# A minibinder against a RelE/ParE family toxin

The target was a type II toxin-antitoxin system RelE/ParE family toxin from Gammaproteobacteria.

Target sequence: MKVVATKSFIKSKKKLHKNQIIDLNKAVKKIIANPLIGERKKYDLDFLRVYKFKMAKQLTLLAYSYSENSLILTLIDFGAHENFYQRLQRKNMN

Starting binder: DEEAEEMRKIVKEIIKEMREELKKEEDEEGRELIKEMIEYIRELMEKYGGKIDPFVFYQKIEKRFENHDDKEVVKKMLQIIVKKLFVPLN

Co-folded model of the target and the binder:
Amino acid sequence: MKVVATKSFIKSKKKLHKNQIIDLNKAVKKIIANPLIGERKKYDLDFLRVYKFKMAKQLTLLAYSYSENSLILTLIDFGAHENFYQRLQRKNMN
Amino acid sequence: DEEAEEMRKIVKEIIKEMREELKKEEDEEGRELIKEMIEYIRELMEKYGGKIDPFVFYQKIEKRFENHDDKEVVKKMLQIIVKKLFVPLN
Repeated sequence: MKVVATKSFIKSKKKLHKNQIIDLNKAVKKIIANPLIGERKKYDLDFLRVYKFKMAKQLTLLAYSYSENSLILTLIDFGAHENFYQRLQRKNMN
Repeated sequence: DEEAEEMRKIVKEIIKEMREELKKEEDEEGRELIKEMIEYIRELMEKYGGKIDPFVFYQKIEKRFENHDDKEVVKKMLQIIVKKLFVPLN
């Protein structure tokens, strides 16, 4: 399985403090261990999944995609619960 | 627009690598698939230029070819695409 991250994910991770990075890395490890763990969401893209976790006690959403046919796991971005969906929708409208 | 210009440059590199794989592909069905995917990539760039989000670009290609019979060639081409667009973690 190939695991990649978007530039947006990398940029978002660079803004984090060390304790937040620890929690993010744990969430990524869980997704890699079970790529189907996230809930499928209907945005303009059929295969978007979202994994909910706590990052420094804050509820956080990690958006990713996984294709069993291609065996590619793509980490897309993460953010606070409510605003996160709105940001993803605006990105996908291009 | 620097982001759009960077995207166009990346897509040119993707097409170049796909053309190298086209030369190596011995199966006619596999060669036709690679040609078809290159054509679709050009259509996306004509429609959106470099202003398409890289993840959206990848998703459109994966969706377009998701039911193709030659799963191994599709997988190989998609891996070329993500390697150029995204940051590998493994």

All structures and effects on binding described here were computed, not measured.

## The binder's helices 3 and 4 and its tail

When Y58L/L78V was introduced into the starting binder, predicted binding weakened. In helix 3, Y58 had rested against target I72, a contact the shorter leucine did not keep. In helix 4, V78 settled against target S70, which L78 had only grazed, but binder Q79 lost target I72 and binder F55 lost target T74. Leaving the hydrophobic I72 less covered was a plausible cost. The start remained the reference, the best design so far and the parent of the next.

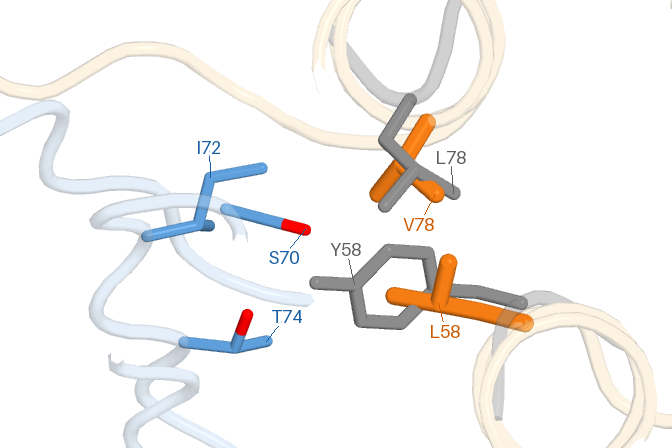
Y58L/L78V near target S70, I72 and T74, with old side chains gray, new ones orange and target residues blue. The close-ups each come from a single predicted structure, whose polar contacts are dashed; the text goes by what most predictions agree on, which may be fewer bonds.

K75L/L89F weakened predicted binding and was not kept. In the binder's tail, F89 preserved the backbone hydrogen bond to target V3 and, while losing A5, reached further to F9, V28 and L75. In helix 4, leucine at 75 retained target S70 but lost L71. Binder Y58 and Q79 also both came off target I72, which may have outweighed the extra hydrophobic contact.

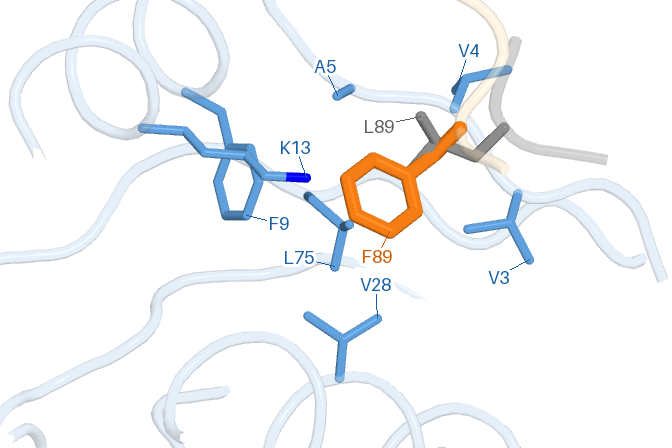
L89F among target V3, V4, F9, V28 and L75.

F55L/Q79H was a predicted improvement and became the reference. In helix 3, F55 had lain against target L45, S65, T74 and I76, whereas leucine sat between F47 and I76. In helix 4, H79 kept the glutamine's contact with target I72, added K2 and hydrogen-bonded to the S70 backbone. A histidine ring can both pack and hydrogen-bond, which would suit this junction of strand and loop, though either mutation could have supplied the gain.

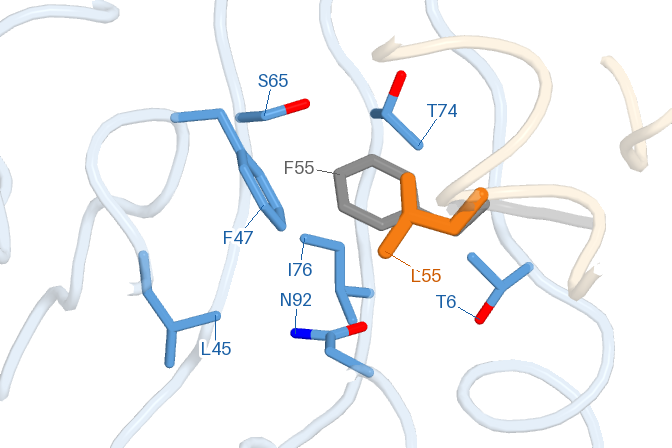
F55L beside target L45, F47, S65, T74 and I76.

Between the reference and E62S/E66Q, neither emerged as the better predicted binder, so the reference stayed. Serine at 62 gave up the glutamate's hydrogen bond to target S67, and Q66, in the loop after helix 3, only brushed target N69, where there had been a backbone hydrogen bond. These polar contacts apparently contributed little, perhaps because water could replace them.

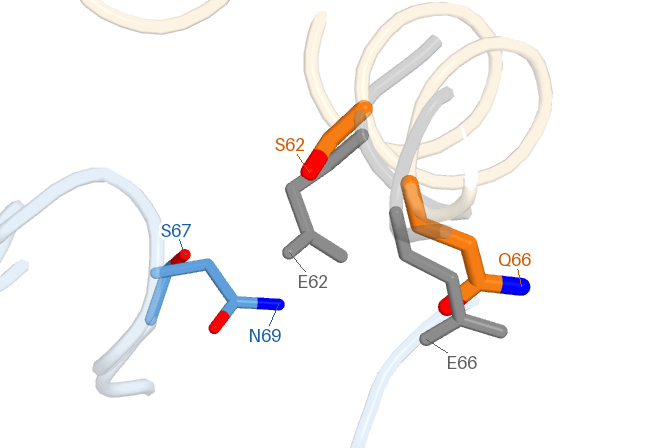
E62S/E66Q opposite target S67 and N69.

Introducing L55D/K75P lowered predicted binding. Aspartate at 55 lost target F47 and only skimmed T6 and I76, putting a charge where leucine had covered a hydrophobic patch. P75 still met target S70, but proline lacks the amide hydrogen that a helix needs and may have strained helix 4. Either could explain the loss.

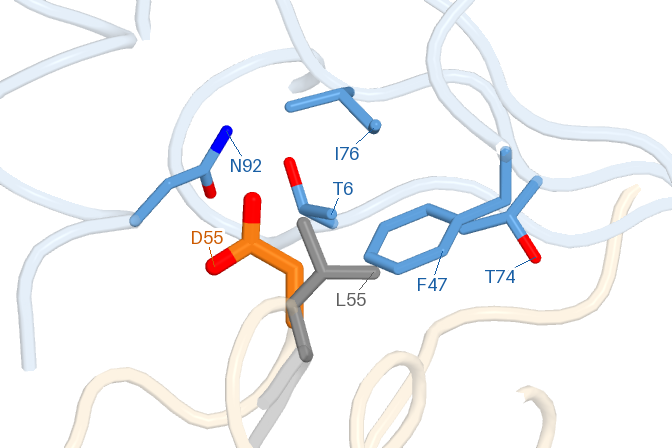
L55D near target T6, F47 and I76.

L78P/V87A also reduced predicted binding. In the tail, A87 kept the backbone hydrogen bond to target A5 but no longer reached I10, as valine had. P78 touched target S70, at the price of a proline within helix 4. Binder L89 also lost target A5, and binder N90 its bond to target M1, suggesting a less well seated tail.

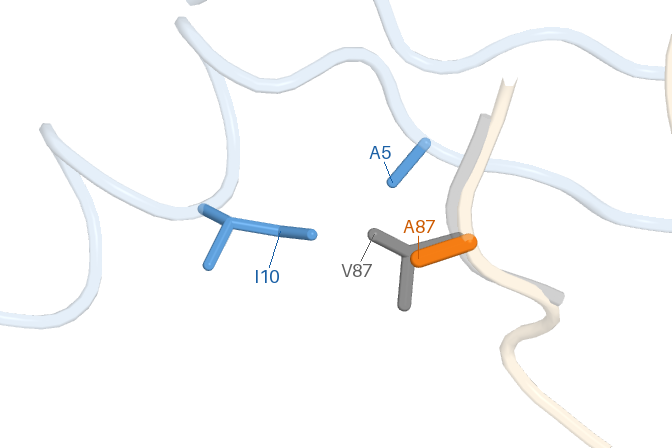
V87A beside target A5 and I10.

## The target's first strand and neighboring surface

H79F/N90P was a large predicted step back from the reference. Phenylalanine at 79 still lay against target K2 and I72, but its ring could not make the hydrogen bond to S70. The terminal N90 had hydrogen-bonded to target M1, K2 and V3, whereas proline made no lasting contact. Removing polar anchors at two sites together probably accounted for the size of the drop.

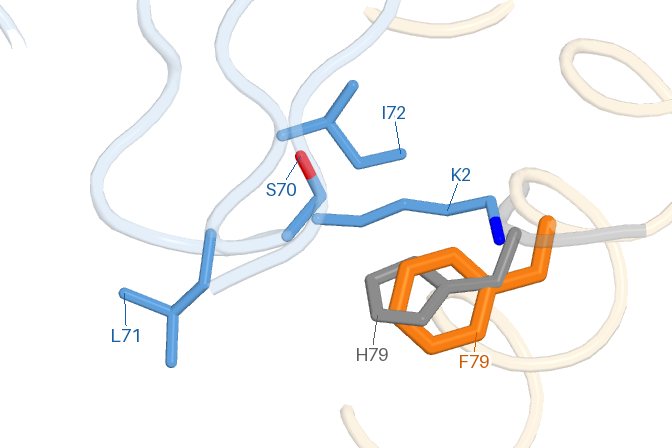
H79F near target K2, S70, L71 and I72.

Of the reference and L55M/N90F, the reference was predicted to bind better. M55 kept target F47 and I76 and added T74, a conservative change. F90 traded all the asparagine's hydrogen bonds for nonpolar contact with target V3 and I32. That trade was the likelier liability, since the exposed backbone at a strand's edge favors hydrogen-bonding partners.

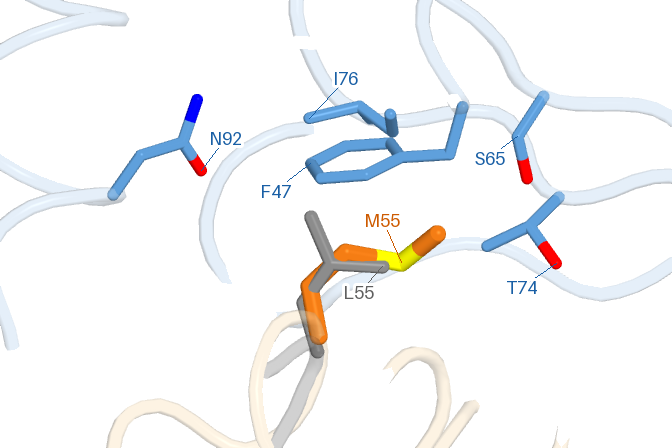
L55M beside target F47, T74 and I76.

With E62K/F86V, predicted binding fell sharply, and the binder could no longer be placed reliably on the target. E62 had hydrogen-bonded to target S67, while F86, at the start of the tail, had spanned target V4, T6 and T74. Since the S67 bond had been dispensable earlier, replacing that broad ring with a small valine was the stronger suspect, although the charge reversal could have contributed.

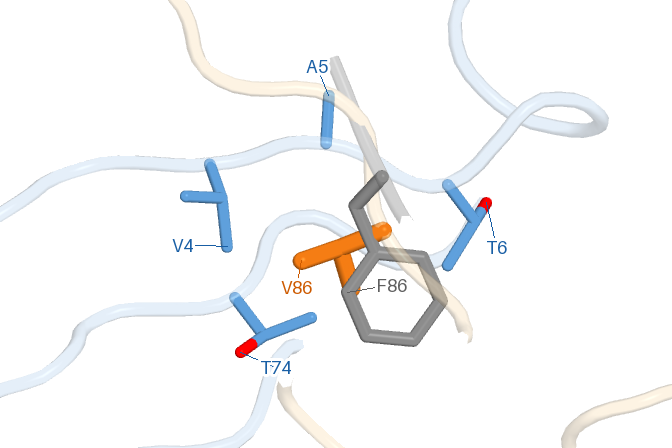
F86V with target V4, A5, T6 and T74.

K71T/L89I weakened predicted binding. In helix 4, threonine at 71 lost only a glancing contact with target N69. I89 kept the leucine's backbone bond and its contacts with target V3, V4 and A5, yet neighboring binder N90 lost its hydrogen bonds to target M1, K2 and V3. Branching close to the backbone may have shifted the tail's end.

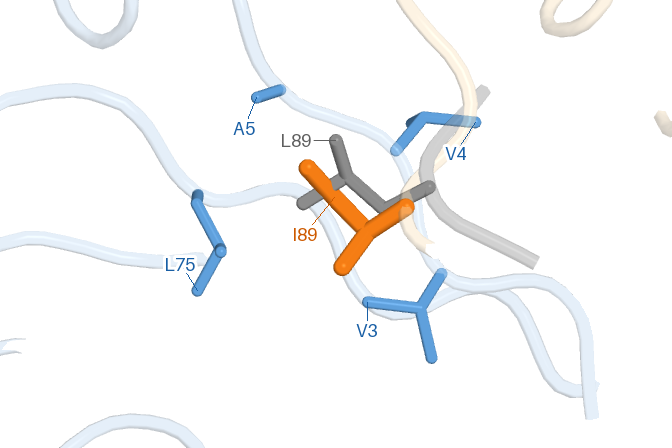
L89I against target V3, V4 and A5.

## Around the target's C-terminus and its S70 loop

L55M/V56H represented no predicted change from the reference and was not adopted. M55 touched target T74 and I76 but left F47. Next to it in helix 3, V56 had only grazed target N92, whereas histidine hydrogen-bonded to the backbone of N92 and N94. Bonds to a probably mobile chain end may have been worth little, or may have offset a cost at 55.

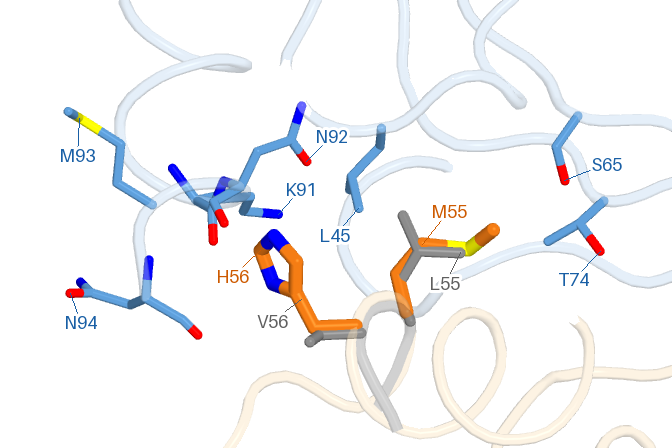
L55M/V56H near target T74, N92, M93 and N94.

Set against L55M/P88W, the reference was the better predicted binder. M55 contacted target F47, T74 and I76. In the tail, W88 leaned on target K2 and V4, which proline had scarcely reached, while binder N90 lost its backbone bond to K2. As methionine had appeared in a neutral design, suspicion fell on position 88, where proline's rigidity may have helped shape the tail.

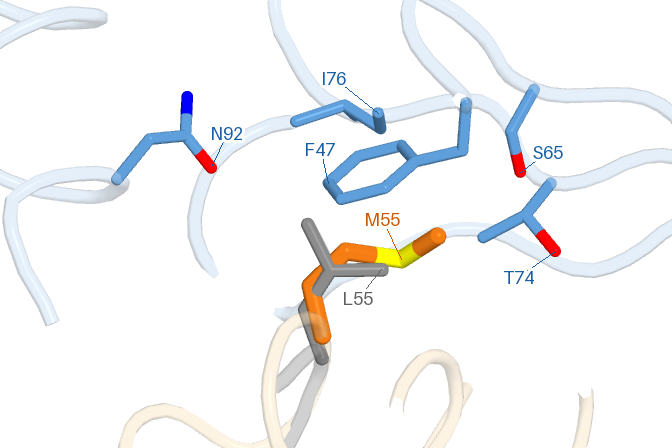
L55M with target F47, S65, T74 and I76.

Adding K63N/L78N left predicted binding essentially unchanged, and the reference stood. In helix 3, asparagine at 63 dropped the lysine's marginal contact with target D46. N78 replaced the leucine's light touch on target S70 and I72 with a hydrogen bond to S70. Position 78 could evidently accept a polar side chain, with no net benefit in this pairing.

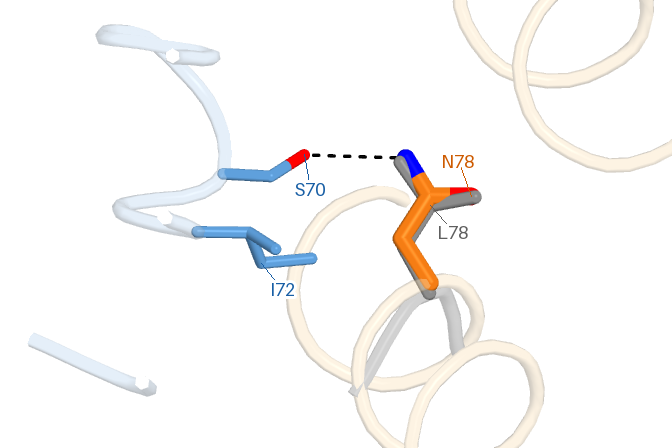
L78N beside target S70 and I72.

D53P/V56I improved predicted binding and became the reference. D53, in the loop before helix 3, had made no persistent contact, but proline nestled against target M93 and N94. I56 also met M93, where valine had merely brushed N92, and binder K63 formed a salt bridge with target D46. The two nonpolar side chains plausibly gave the methionine a surface to settle on, and proline may also have steadied the start of the helix. Their contributions were not separated.

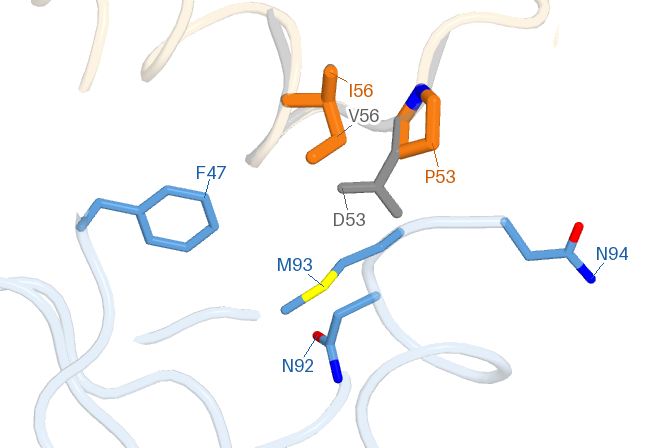
D53P/V56I near target F47, N92, M93 and N94.

## The target's D46–F47 loop and strand faces

Q59R/K75H was a predicted regression from the new reference. In helix 3, R59 stayed against target F47 but exchanged the glutamine's hydrogen bond to S65 for a salt bridge with D46. Binder K63 lost its own bridge to D46, so the ion pair had simply changed hands. H75 added a hydrogen bond to the target S70 backbone and contact with L71, gains that did not rescue the design.

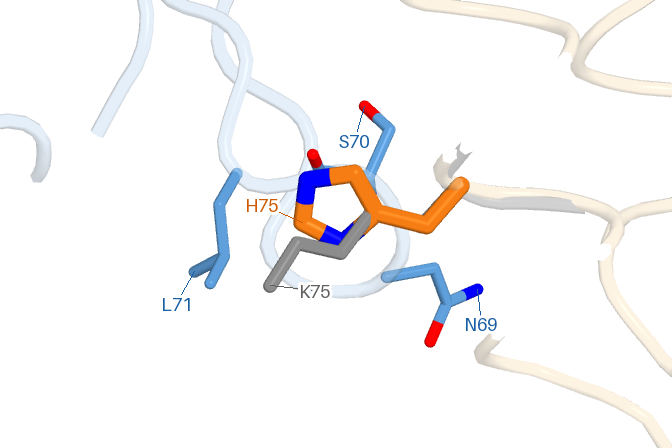
K75H beside target N69, S70 and L71.

Neither the reference nor E62R/L89F had the edge in predicted binding, and the reference was retained. R62 lost the hydrogen bond to target S67. F89 kept its backbone bond to target V3 and extended the leucine's contacts to V4, F9, V28 and L75, while binder N90 lost its bonds to target M1, K2 and V3. Added packing may have balanced those losses. The result also suggested that K75L had contributed to the earlier setback with L89F, and that positive charge at 62 was tolerable.

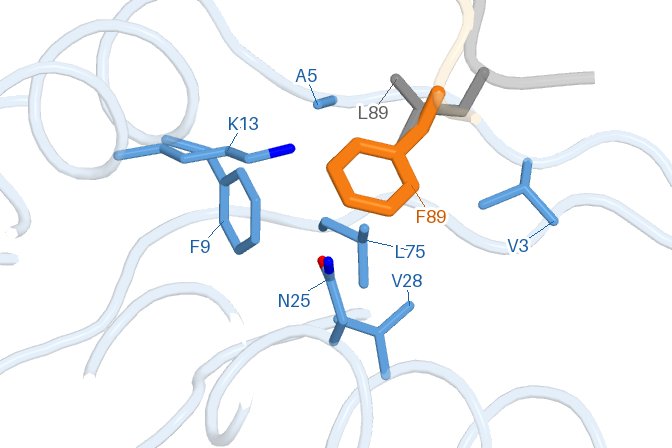
L89F among target V3, A5, F9, V28 and L75.

When Q59F/H79N was introduced, predicted binding declined. F59 lay against target F47 and S65 but could not hydrogen-bond to the serine. N79 lost the histidine's bond to target S70 and made only faint contact with K2 and I72. Binder L55 also came off target F47, and binder Y58 off target I72, so both hydrophobic patches appeared less well covered.

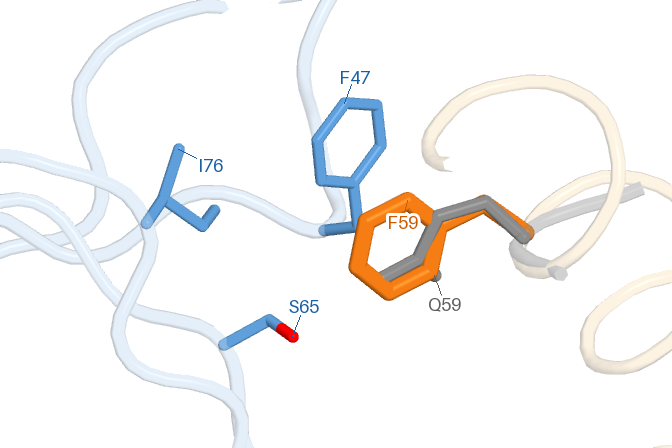
Q59F near target F47, S65 and I76.

## The complex as a whole

The best design carried D53P/F55L/V56I/Q79H. It was predicted to bind far better than the starting binder, with a confidently modelled interface.

Final binder: DEEAEEMRKIVKEIIKEMREELKKEEDEEGRELIKEMIEYIRELMEKYGGKIPPLIFYQKIEKRFENHDDKEVVKKMLHIIVKKLFVPLN

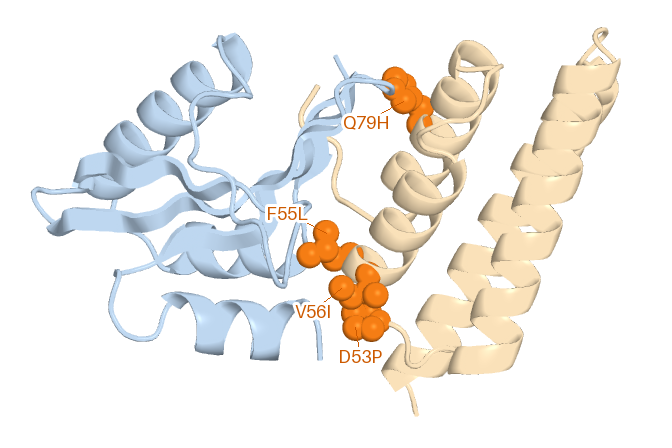
The final complex, with the target pale blue, the binder pale orange and the side chains that differ from the start shown as orange spheres.

Because mutations came in pairs, the preferences at single positions remained inferences. The predictions favored a binder tail running along the target's first strand, with backbone hydrogen bonds from V87 and L89 to target A5 and V3. They favored a large aromatic at 86 over target V4, T6 and T74, valine at 87 reaching target I10, proline at 88, leucine or possibly phenylalanine at 89, and a hydrogen-bonding asparagine at 90.

On the helical face, they favored covering target I72 with binder Y58, V82 and H79, the histidine also bonding to the target S70 backbone. Nonpolar P53, L55 and I56 suited target M93, with L55 also covering F47 and I76, and glutamine at 59 combined contact with F47 and a hydrogen bond to S65. Binder positions 62, 63, 66 and 78 accepted other polar residues, whereas every design that replaced K75 fared worse.

The predictions argued against prolines within helix 4, a charge at 55, smaller side chains at 86 or 87, nonpolar residues at 90, and changes that uncovered target I72. Extra contacts alone were no guarantee of better predicted binding.